Side-chain replacements in a minibinder against a Mytilus Tyr recombinase domain-containing protein

The target was a Tyr recombinase domain-containing protein from Mytilus, possibly one domain of it: MLEKIVNCLRKGFCSKFTDLMLRTACIVAFYGFLRCGEFTVSKAAQFDPDINLCIEDVVFHTDLVVLKLKQSKTDPFRKGINIKLHKLGQLICPYKTLLEYIQVRKEFSPINQTDPLFITIDKKPLERQYFLTCIKKVLDLCGFNSSHYNGHSFRIGAATSAGKAKIEDHLIKTLGRWSSDSYIRYIRVTPASIKSAQNRLSRI

The starting design was a 78-residue minibinder: SKKMTKKKKLIAEDLEKVLNENAGNGLPALLKGVEIKDKYNSKDVSEDAWVDILDLLEDATPENKDEIYEKIKKLLAQ

In silico complex, binder last:
Amino acid sequence: MLEKIVNCLRKGFCSKFTDLMLRTACIVAFYGFLRCGEFTVSKAAQFDPDINLCIEDVVFHTDLVVLKLKQSKTDPFRKGINIKLHKLGQLICPYKTLLEYIQVRKEFSPINQTDPLFITIDKKPLERQYFLTCIKKVLDLCGFNSSHYNGHSFRIGAATSAGKAKIEDHLIKTLGRWSSDSYIRYIRVTPASIKSAQNRLSRI
Amino acid sequence: SKKMTKKKKLIAEDLEKVLNENAGNGLPALLKGVEIKDKYNSKDVSEDAWVDILDLLEDATPENKDEIYEKIKKLLAQ
């Protein structure tokens, strides 16, 4: 799903800026296991730099970029959560894409550190409803049935892909910010995974 | 003020069942919520409302599930 959405956006969906913004948001949401509300706002007029992602919340290091999520439902002191996005050796890379977006963002309009990270071509914060509408249209262009897309599709897709990649359970739990192990039943226990385990047992 | 259609009442009943069975379970609660969304495919409930409903399901606990259910009913009714 992510690769097809990104490829469709690279071919052109709306404008060069909007297409870059949308694919950056999708890639960051996938690798960061983000909820839709963590990188969008409900209403542009309700943008709040103490809650929503700002330019200052993106910090580049040599091998990773850190996103500071300031909003937390379980953090009574509002200390936030740091999402670490590493430089990858793949064409689709959250580090490289975010670096490209920030560069283009700076050229597109003057920025302040407390300005919204993701903006539309009219320079307003990215609204949740606009994002969802755009991604459904892109899915239709990709030949996918967009009726099953929801605001959590990148978060769910990241979890299922991590299960298929045989990433360790405690790491998936950390990446998804889940406190319960009950997710294991939905991402680990498949006919293919049972067969794989039995094959490995046969080699002991 | 806000009126629940017959379809929205059926959705609410299914979501209450998810809360009773899955509160505290995070991703399983979220996945069951997505199944219910897909089952009904109701145009009367916006995608934006579903984002909030699914967040509430994922974050629900056994201790707050009744409060969460009331919030979900409000979102369905708007």

The site combined a basic rim, formed by the target's Arg35, Lys73, Arg128, Lys136 and Arg155, with a less polar patch around its His152, Ile156 and Trp178. The binder's second helix laid leucines against that patch, while its third helix offered a row of carboxylates to the rim. All structures and outcomes here are predictions from a model, and none was tested by experiment. Each mutant was made from, and compared with, the best binder design so far, called the parent.

The first mutant had tyrosine in place of Leu30, glutamate in place of Val34 and aspartate in place of Val51, and it scored far below the parent. Leu30 had rested on the target's His152 and Ile156, and Val51 on its Arg128, while Val34 only grazed the surface. The model could not place the mutant reliably, leaving no new contacts to show which replacement mattered.

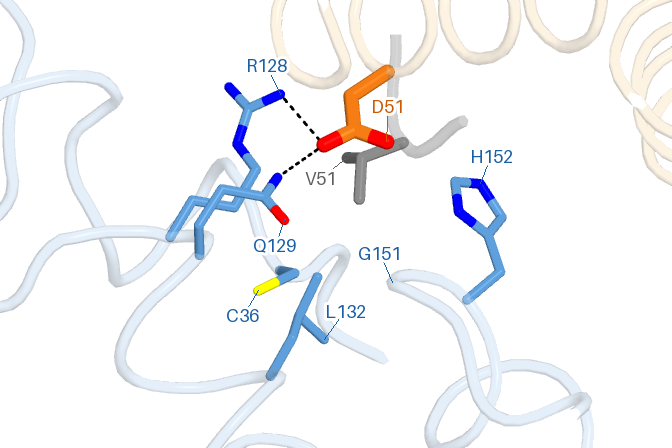
Aspartate (orange) in place of Val51 (gray), with target residues in blue, including Arg128, Gly151 and His152. Dashes in these pictures mark polar contacts in a single prediction; some don't hold up in repeat predictions, and the text doesn't count them.

Phenylalanine in place of Asp48 gave a large predicted loss. The aspartate had held the target's Arg128 through a salt bridge and a backbone hydrogen bond, whereas the ring lay against neighbouring Gln129. The binder's Asn25 also let go of target Ser182. Packing on a glutamine was probably poor compensation for the charge pair.

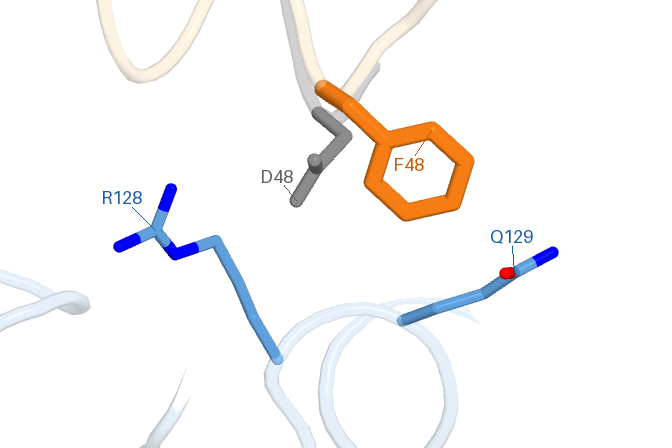
Phenylalanine in place of Asp48, with the target's Arg128 and Gln129.

With tryptophan in place of Asp52 and alanine in place of Leu54, predicted affinity fell steeply. Asp52 had paired with the target's Arg128, and Leu54 had covered its Asn150 and His152. No dependable binding mode emerged, and the lost charge, the added bulk or the lost packing could each have been responsible.

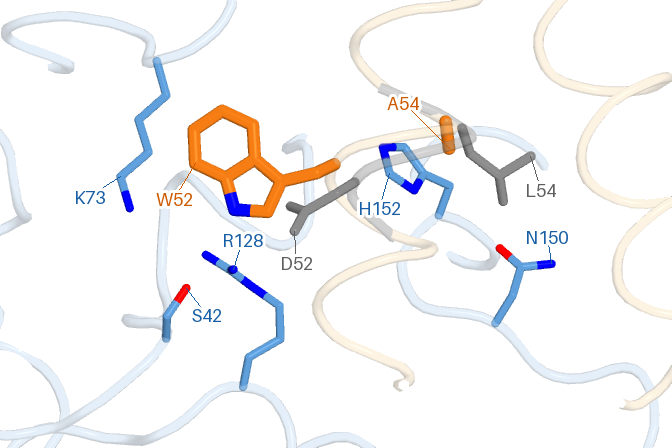
Tryptophan in place of Asp52 and alanine in place of Leu54, with the target's Arg128, Asn150 and His152.

Lysine in place of Leu31 brought a predicted gain. The leucine had touched the target's Ile156 and Tyr186, but the lysine found no lasting partner. Elsewhere, the binder's Leu27, Val34 and Glu58 gained packing on target Ala159, Ile156 and Trp178, respectively, while contacts from Asn25 to target Ser182 and from Leu27 to target Tyr183 disappeared. The benefit may have come from this resettling of the binder. This mutant became the parent.

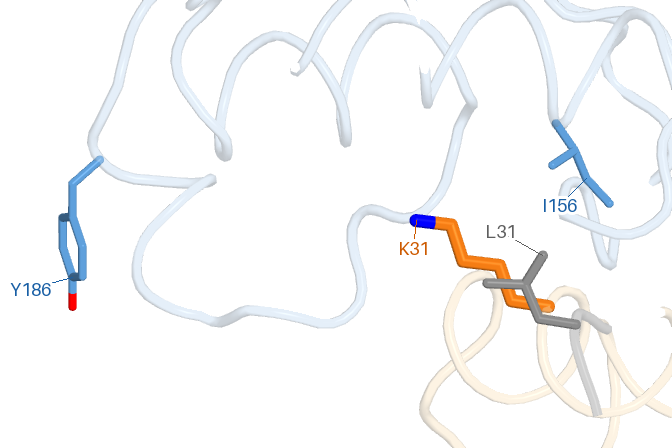
Lysine in place of Leu31, with the target's Ile156 and Tyr186.

Aspartate in place of Val51, now on its own, scored below the parent. It stayed against the target's Arg128 and added a salt bridge to it, plus a hydrogen bond to the backbone of target Gly151. However, the binder's Lys37 and Glu47 lost packing on target Asn150 and Lys136. Stripping water from a carboxylate is costly, and the new bonds may not have repaid that cost.

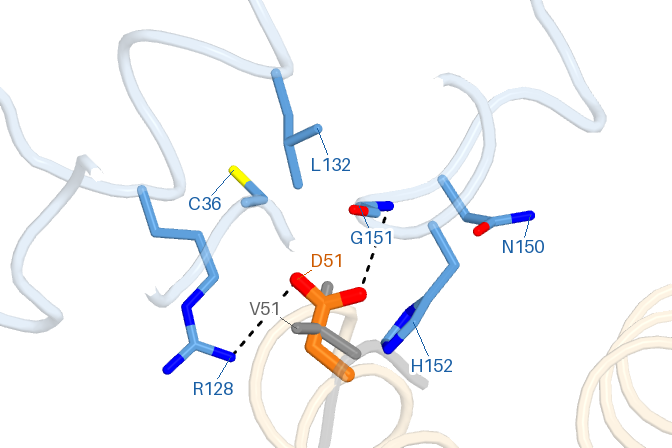
Aspartate in place of Val51, with the target's Cys36, Arg128 and Gly151.

Tyrosine in place of Asp52, together with tryptophan in place of Asp59, made the design much less likely to bind, by the model. At position 52 the salt bridge to target Arg128 became a hydrogen bond. At 59 the bridge to target Arg35 and the contact with Lys73 gave way to packing on the target's Arg35 and Asp75. The binder's Asp48 also lost its backbone hydrogen bond. Neutral rings seemed to serve this basic rim poorly, though the two effects could not be separated.

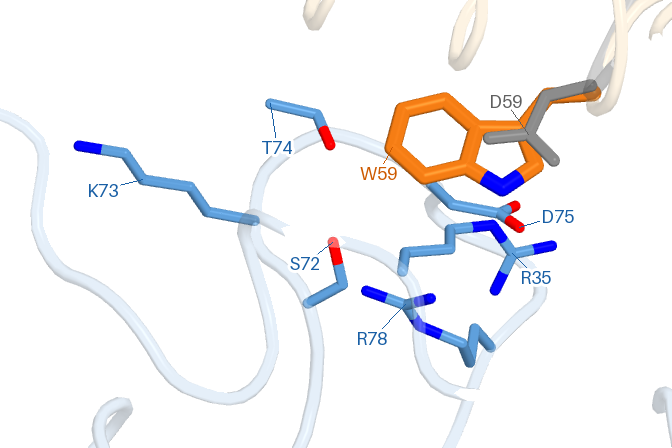
Tryptophan in place of Asp59, with the target's Arg35, Lys73 and Asp75.

Predicted affinity fell with tryptophan in place of Asp55. In the parent, this one carboxylate bridged the target's Arg35 and Lys73 and hydrogen-bonded to its His152. The indole lay across target Arg35, Gly37 and Glu38 instead, and that surface contact apparently could not make up for the polar network.

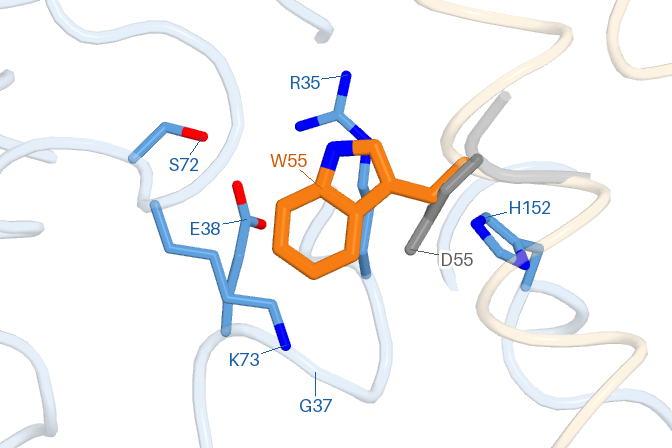
Tryptophan in place of Asp55, with the target's Arg35, Gly37, Glu38, Lys73 and His152.

A mutant with phenylalanine in place of both Leu27 and Leu30 scored far below the parent. The rings kept the leucines' target partners, Ala159 and Trp178 for position 27 and His152 and Ile156 for position 30, and only the packing of binder Asp38 on target His148 went missing. The contacts did not explain so large a drop, although rigid rings may have fitted the patch less well.

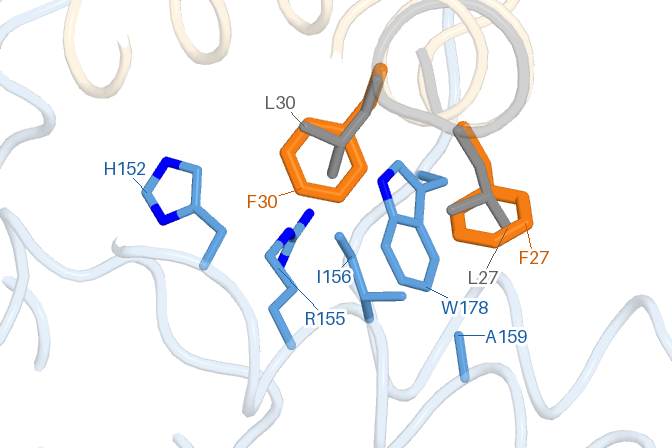
Phenylalanine in place of Leu27 and Leu30, with the target's His152, Ile156, Ala159 and Trp178.

Serine in place of Leu30 produced a large predicted loss. Where the leucine had sat against the target's His152 and Ile156, the serine merely brushed the histidine. The binder's Leu27 shifted from target Ala159 to Ile156 and Tyr183, and its Val34 and Lys37 lost their packing. This suggested that nonpolar bulk at position 30 helped seat the whole second helix.

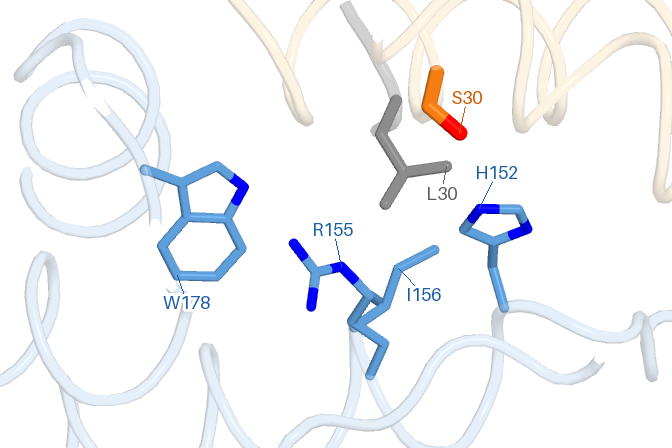
Serine in place of Leu30, with the target's His152, Arg155, Ile156 and Trp178.

The next mutant carried asparagine in place of Asp38 and glutamine in place of both Asp48 and Leu54, and was less likely to bind, by the model. Asn38 still touched target His148 but made no hydrogen bond. Gln48 traded a salt bridge for hydrogen bonds to the target's Ser42 and Arg128, and Gln54 hydrogen-bonded to target His152, where the leucine had packed. The binder's Asp52 also lost its bridge to Arg128, so weaker charge pairing there was one plausible cause.

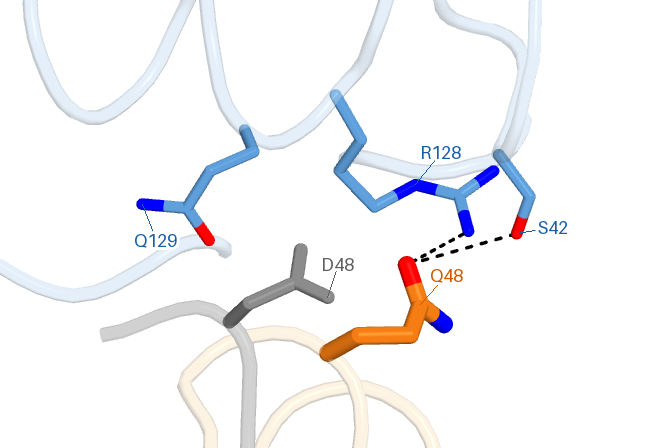
Glutamine in place of Asp48, with the target's Ser42, Arg128 and Gln129.

Valine in place of Asp52 and asparagine in place of Asp55 together lowered predicted affinity. Val52 made no persistent contact, giving up the bridge to target Arg128, and the backbone hydrogen bond between binder Asp48 and that arginine went too. Asn55 kept the hydrogen bond to target His152 but could not form salt bridges with the target's Arg35 and Lys73. Charge seemed to be the missing ingredient, at one position or both.

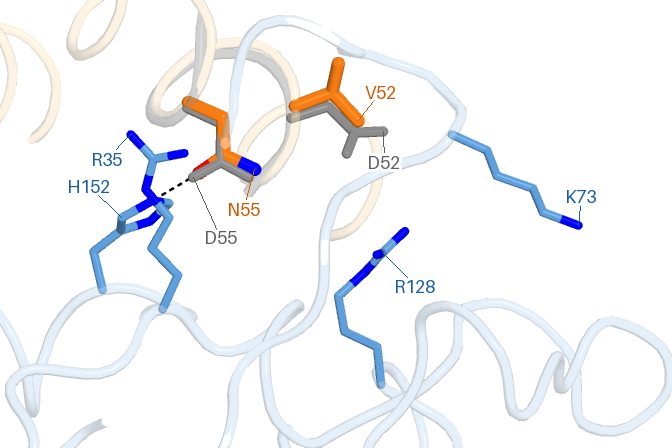
Asparagine in place of Asp55 and valine in place of Asp52, with the target's Arg35, Lys73, Arg128 and His152.

Isoleucine in place of Leu30, leucine in place of Val51 and aspartate in place of Glu58 added up to a large predicted loss. Ile30 kept target Ile156 but lost His152, Leu51 spread onto the target's Leu132 and Gly151, and Asp58 retained the glutamate's polar bonds without its packing on target Trp178. The binder's Val34, Lys37 and Asp38 lost contacts, while its Lys31 and Asp48 gained some. Each replacement preserved chemical class, which pointed to shape and reach without singling out a position.

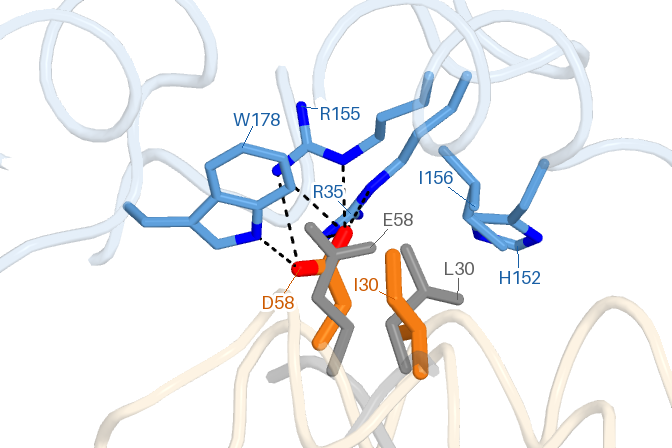
Aspartate in place of Glu58 and isoleucine in place of Leu30, with the target's Arg35, His152, Arg155, Ile156 and Trp178.

With asparagine in place of Asp38 and phenylalanine in place of Leu54, the design scored above the parent. Asn38 again lay against target His148 without the hydrogen bond. Phe54 covered the target's Asn150 as well as His152, whereas the parent's leucine reached only the histidine. The broader ring was a plausible source of the gain, but neither replacement was tried alone. Both were carried forward.

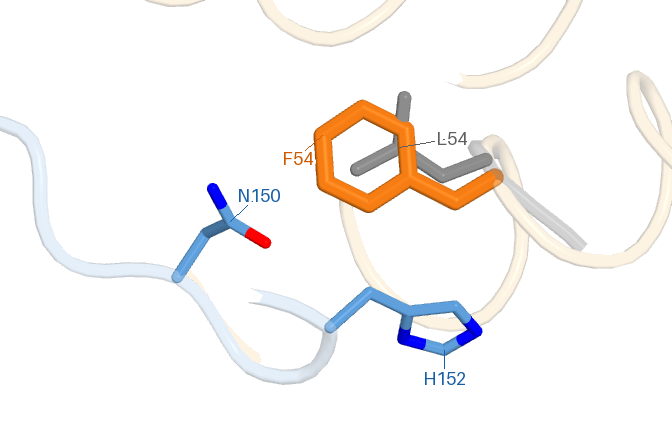
Phenylalanine in place of Leu54, with the target's Asn150 and His152.

Methionine in place of Lys37, with arginine in place of Glu58, left the mutant far less likely to bind, by the model. Lys37 had leaned on target Asn150, and Glu58 had bridged the target's Arg35 and Arg155 while hydrogen-bonding to its Trp178. The mutant's position on the target remained uncertain. Repulsion between the new arginine and those two was a reasonable suspect, though the methionine may have contributed.

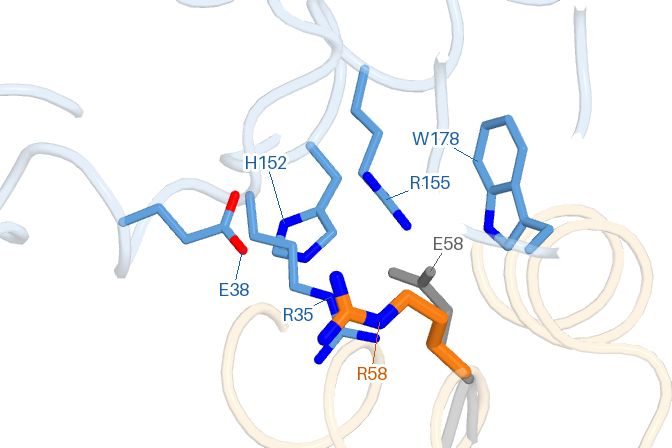
Arginine in place of Glu58, overlaid on the parent's binding position, with the target's Arg35, Arg155 and Trp178.

Predicted affinity fell sharply with alanine in place of Leu27, tyrosine in place of Asn41 and isoleucine in place of Val51. Ala27 still met target Trp178 but no longer reached Ala159. Tyr41 settled against target Ser147, which the asparagine had only skimmed, and Ile51 exchanged the target's Cys36 for Leu132 and Gly151 while staying on Arg128. Lost packing at 27 or crowding at 51 could have outweighed the added contacts.

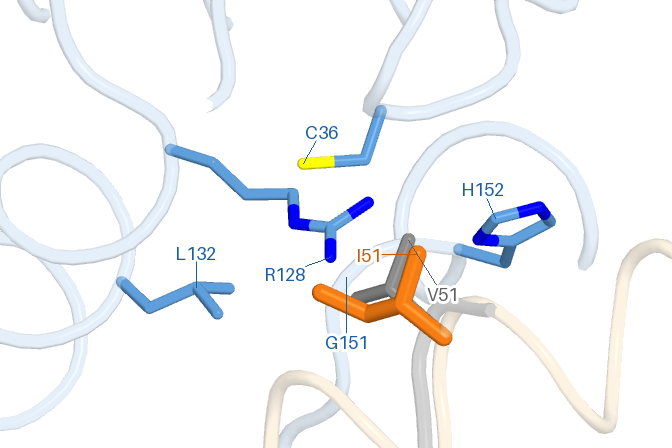
Isoleucine in place of Val51, with the target's Cys36, Arg128, Leu132 and Gly151.

Glutamate in place of Val34 scored about level with the parent. It preserved the contact with target Ile156 and added a hydrogen bond to target Asn150, and the binder's Leu30 picked up target Arg155. These additions may only have balanced the cost of partly burying a charge. The parent was kept.

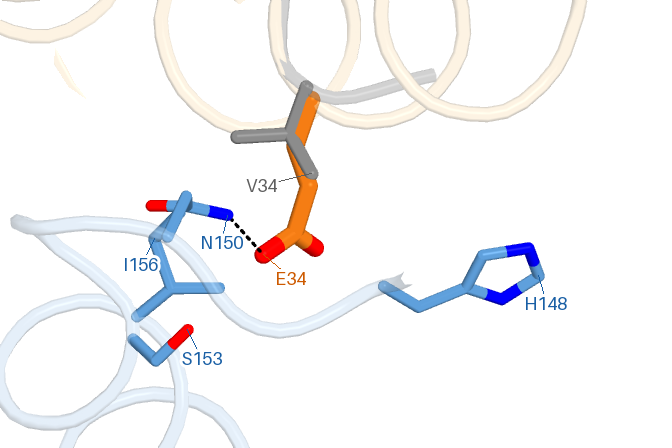
Glutamate in place of Val34, with the target's Asn150 and Ile156.

Glutamate in place of Val34, leucine in place of Asn41 and aspartate in place of Glu47 together gave a predicted gain. The contacts seen with Glu34 alone reappeared. Leu41, in a binder loop, lay against the target's Ser147 and His148, where the asparagine had made little contact, and Asp47 kept the glutamate's packing and salt bridge with target Lys136. Since Glu34 alone had been neutral, the gain presumably needed Leu41, Asp47 or both. All three passed into the new parent.

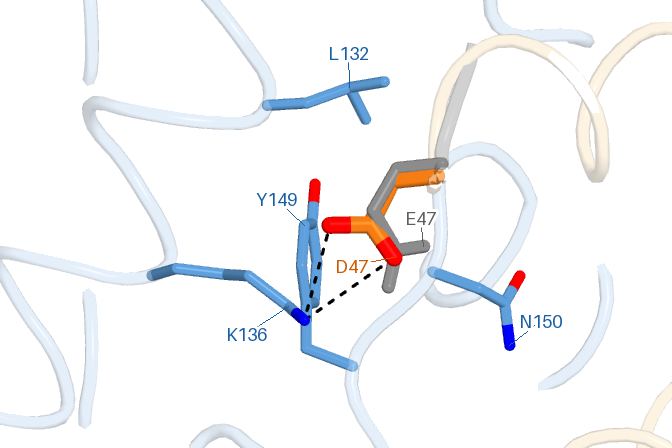
Aspartate in place of Glu47, with the target's Leu132, Lys136 and Tyr149.

Proline in place of Glu58 scored far below the parent. It still touched target Trp178, but the hydrogen bond to that ring and the salt bridges to the target's Arg35 and Arg155 were gone. The binder's Leu30 also slid from target His152 and Arg155 onto Trp178. Besides removing the charge, proline may have strained the third helix.

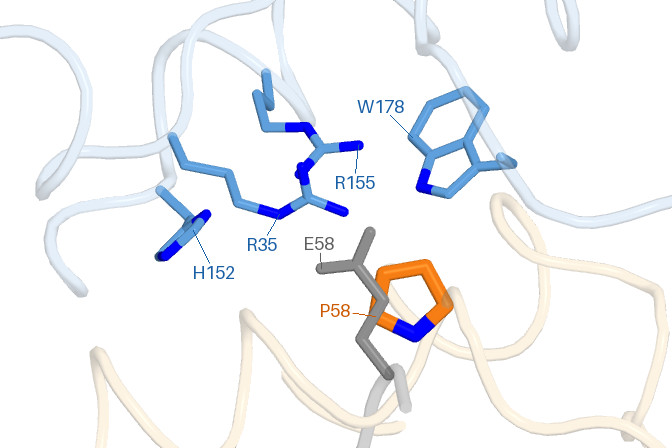
Proline in place of Glu58, with the target's Arg35, His152, Arg155 and Trp178.

The best design overall thus carried Lys31, Glu34, Asn38, Leu41, Asp47 and Phe54. It scored far above the starting design, and its interface was modelled with confidence.

Its sequence was: SKKMTKKKKLIAEDLEKVLNENAGNGLPALKKGEEIKNKYLSKDVSDDAWVDIFDLLEDATPENKDEIYEKIKKLLAQ

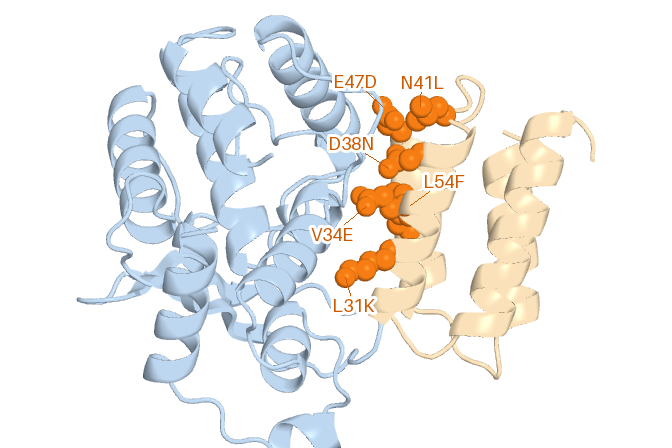
The whole final complex, with the target in pale blue, the binder in pale orange and the side chains that differ from the start as orange spheres.

Against this target, the predictions favored an acidic face on the binder's third helix: Asp48 and Asp52 for the target's Arg128, Asp55 and Asp59 for the region of its Arg35 and Lys73, and Glu58 for its Arg35, Arg155 and Trp178. Either acid at position 47 could pair with target Lys136. On the second helix they favored leucine at 30, against target His152 and Ile156, and at 27, against target Ala159 and Trp178, though 27 was never changed alone. Compact valine was preferred at 51, and lysine over leucine at 31. Phenylalanine at 54 and leucine at 41 added packing, but were favored only as parts of combinations.

The predictions argued against neutralizing or reversing the third helix's acids, putting proline at 58, and shrinking or reshaping the leucines at 27 and 30. They also argued against a charge at 51, where even a new salt bridge came with lower predicted affinity.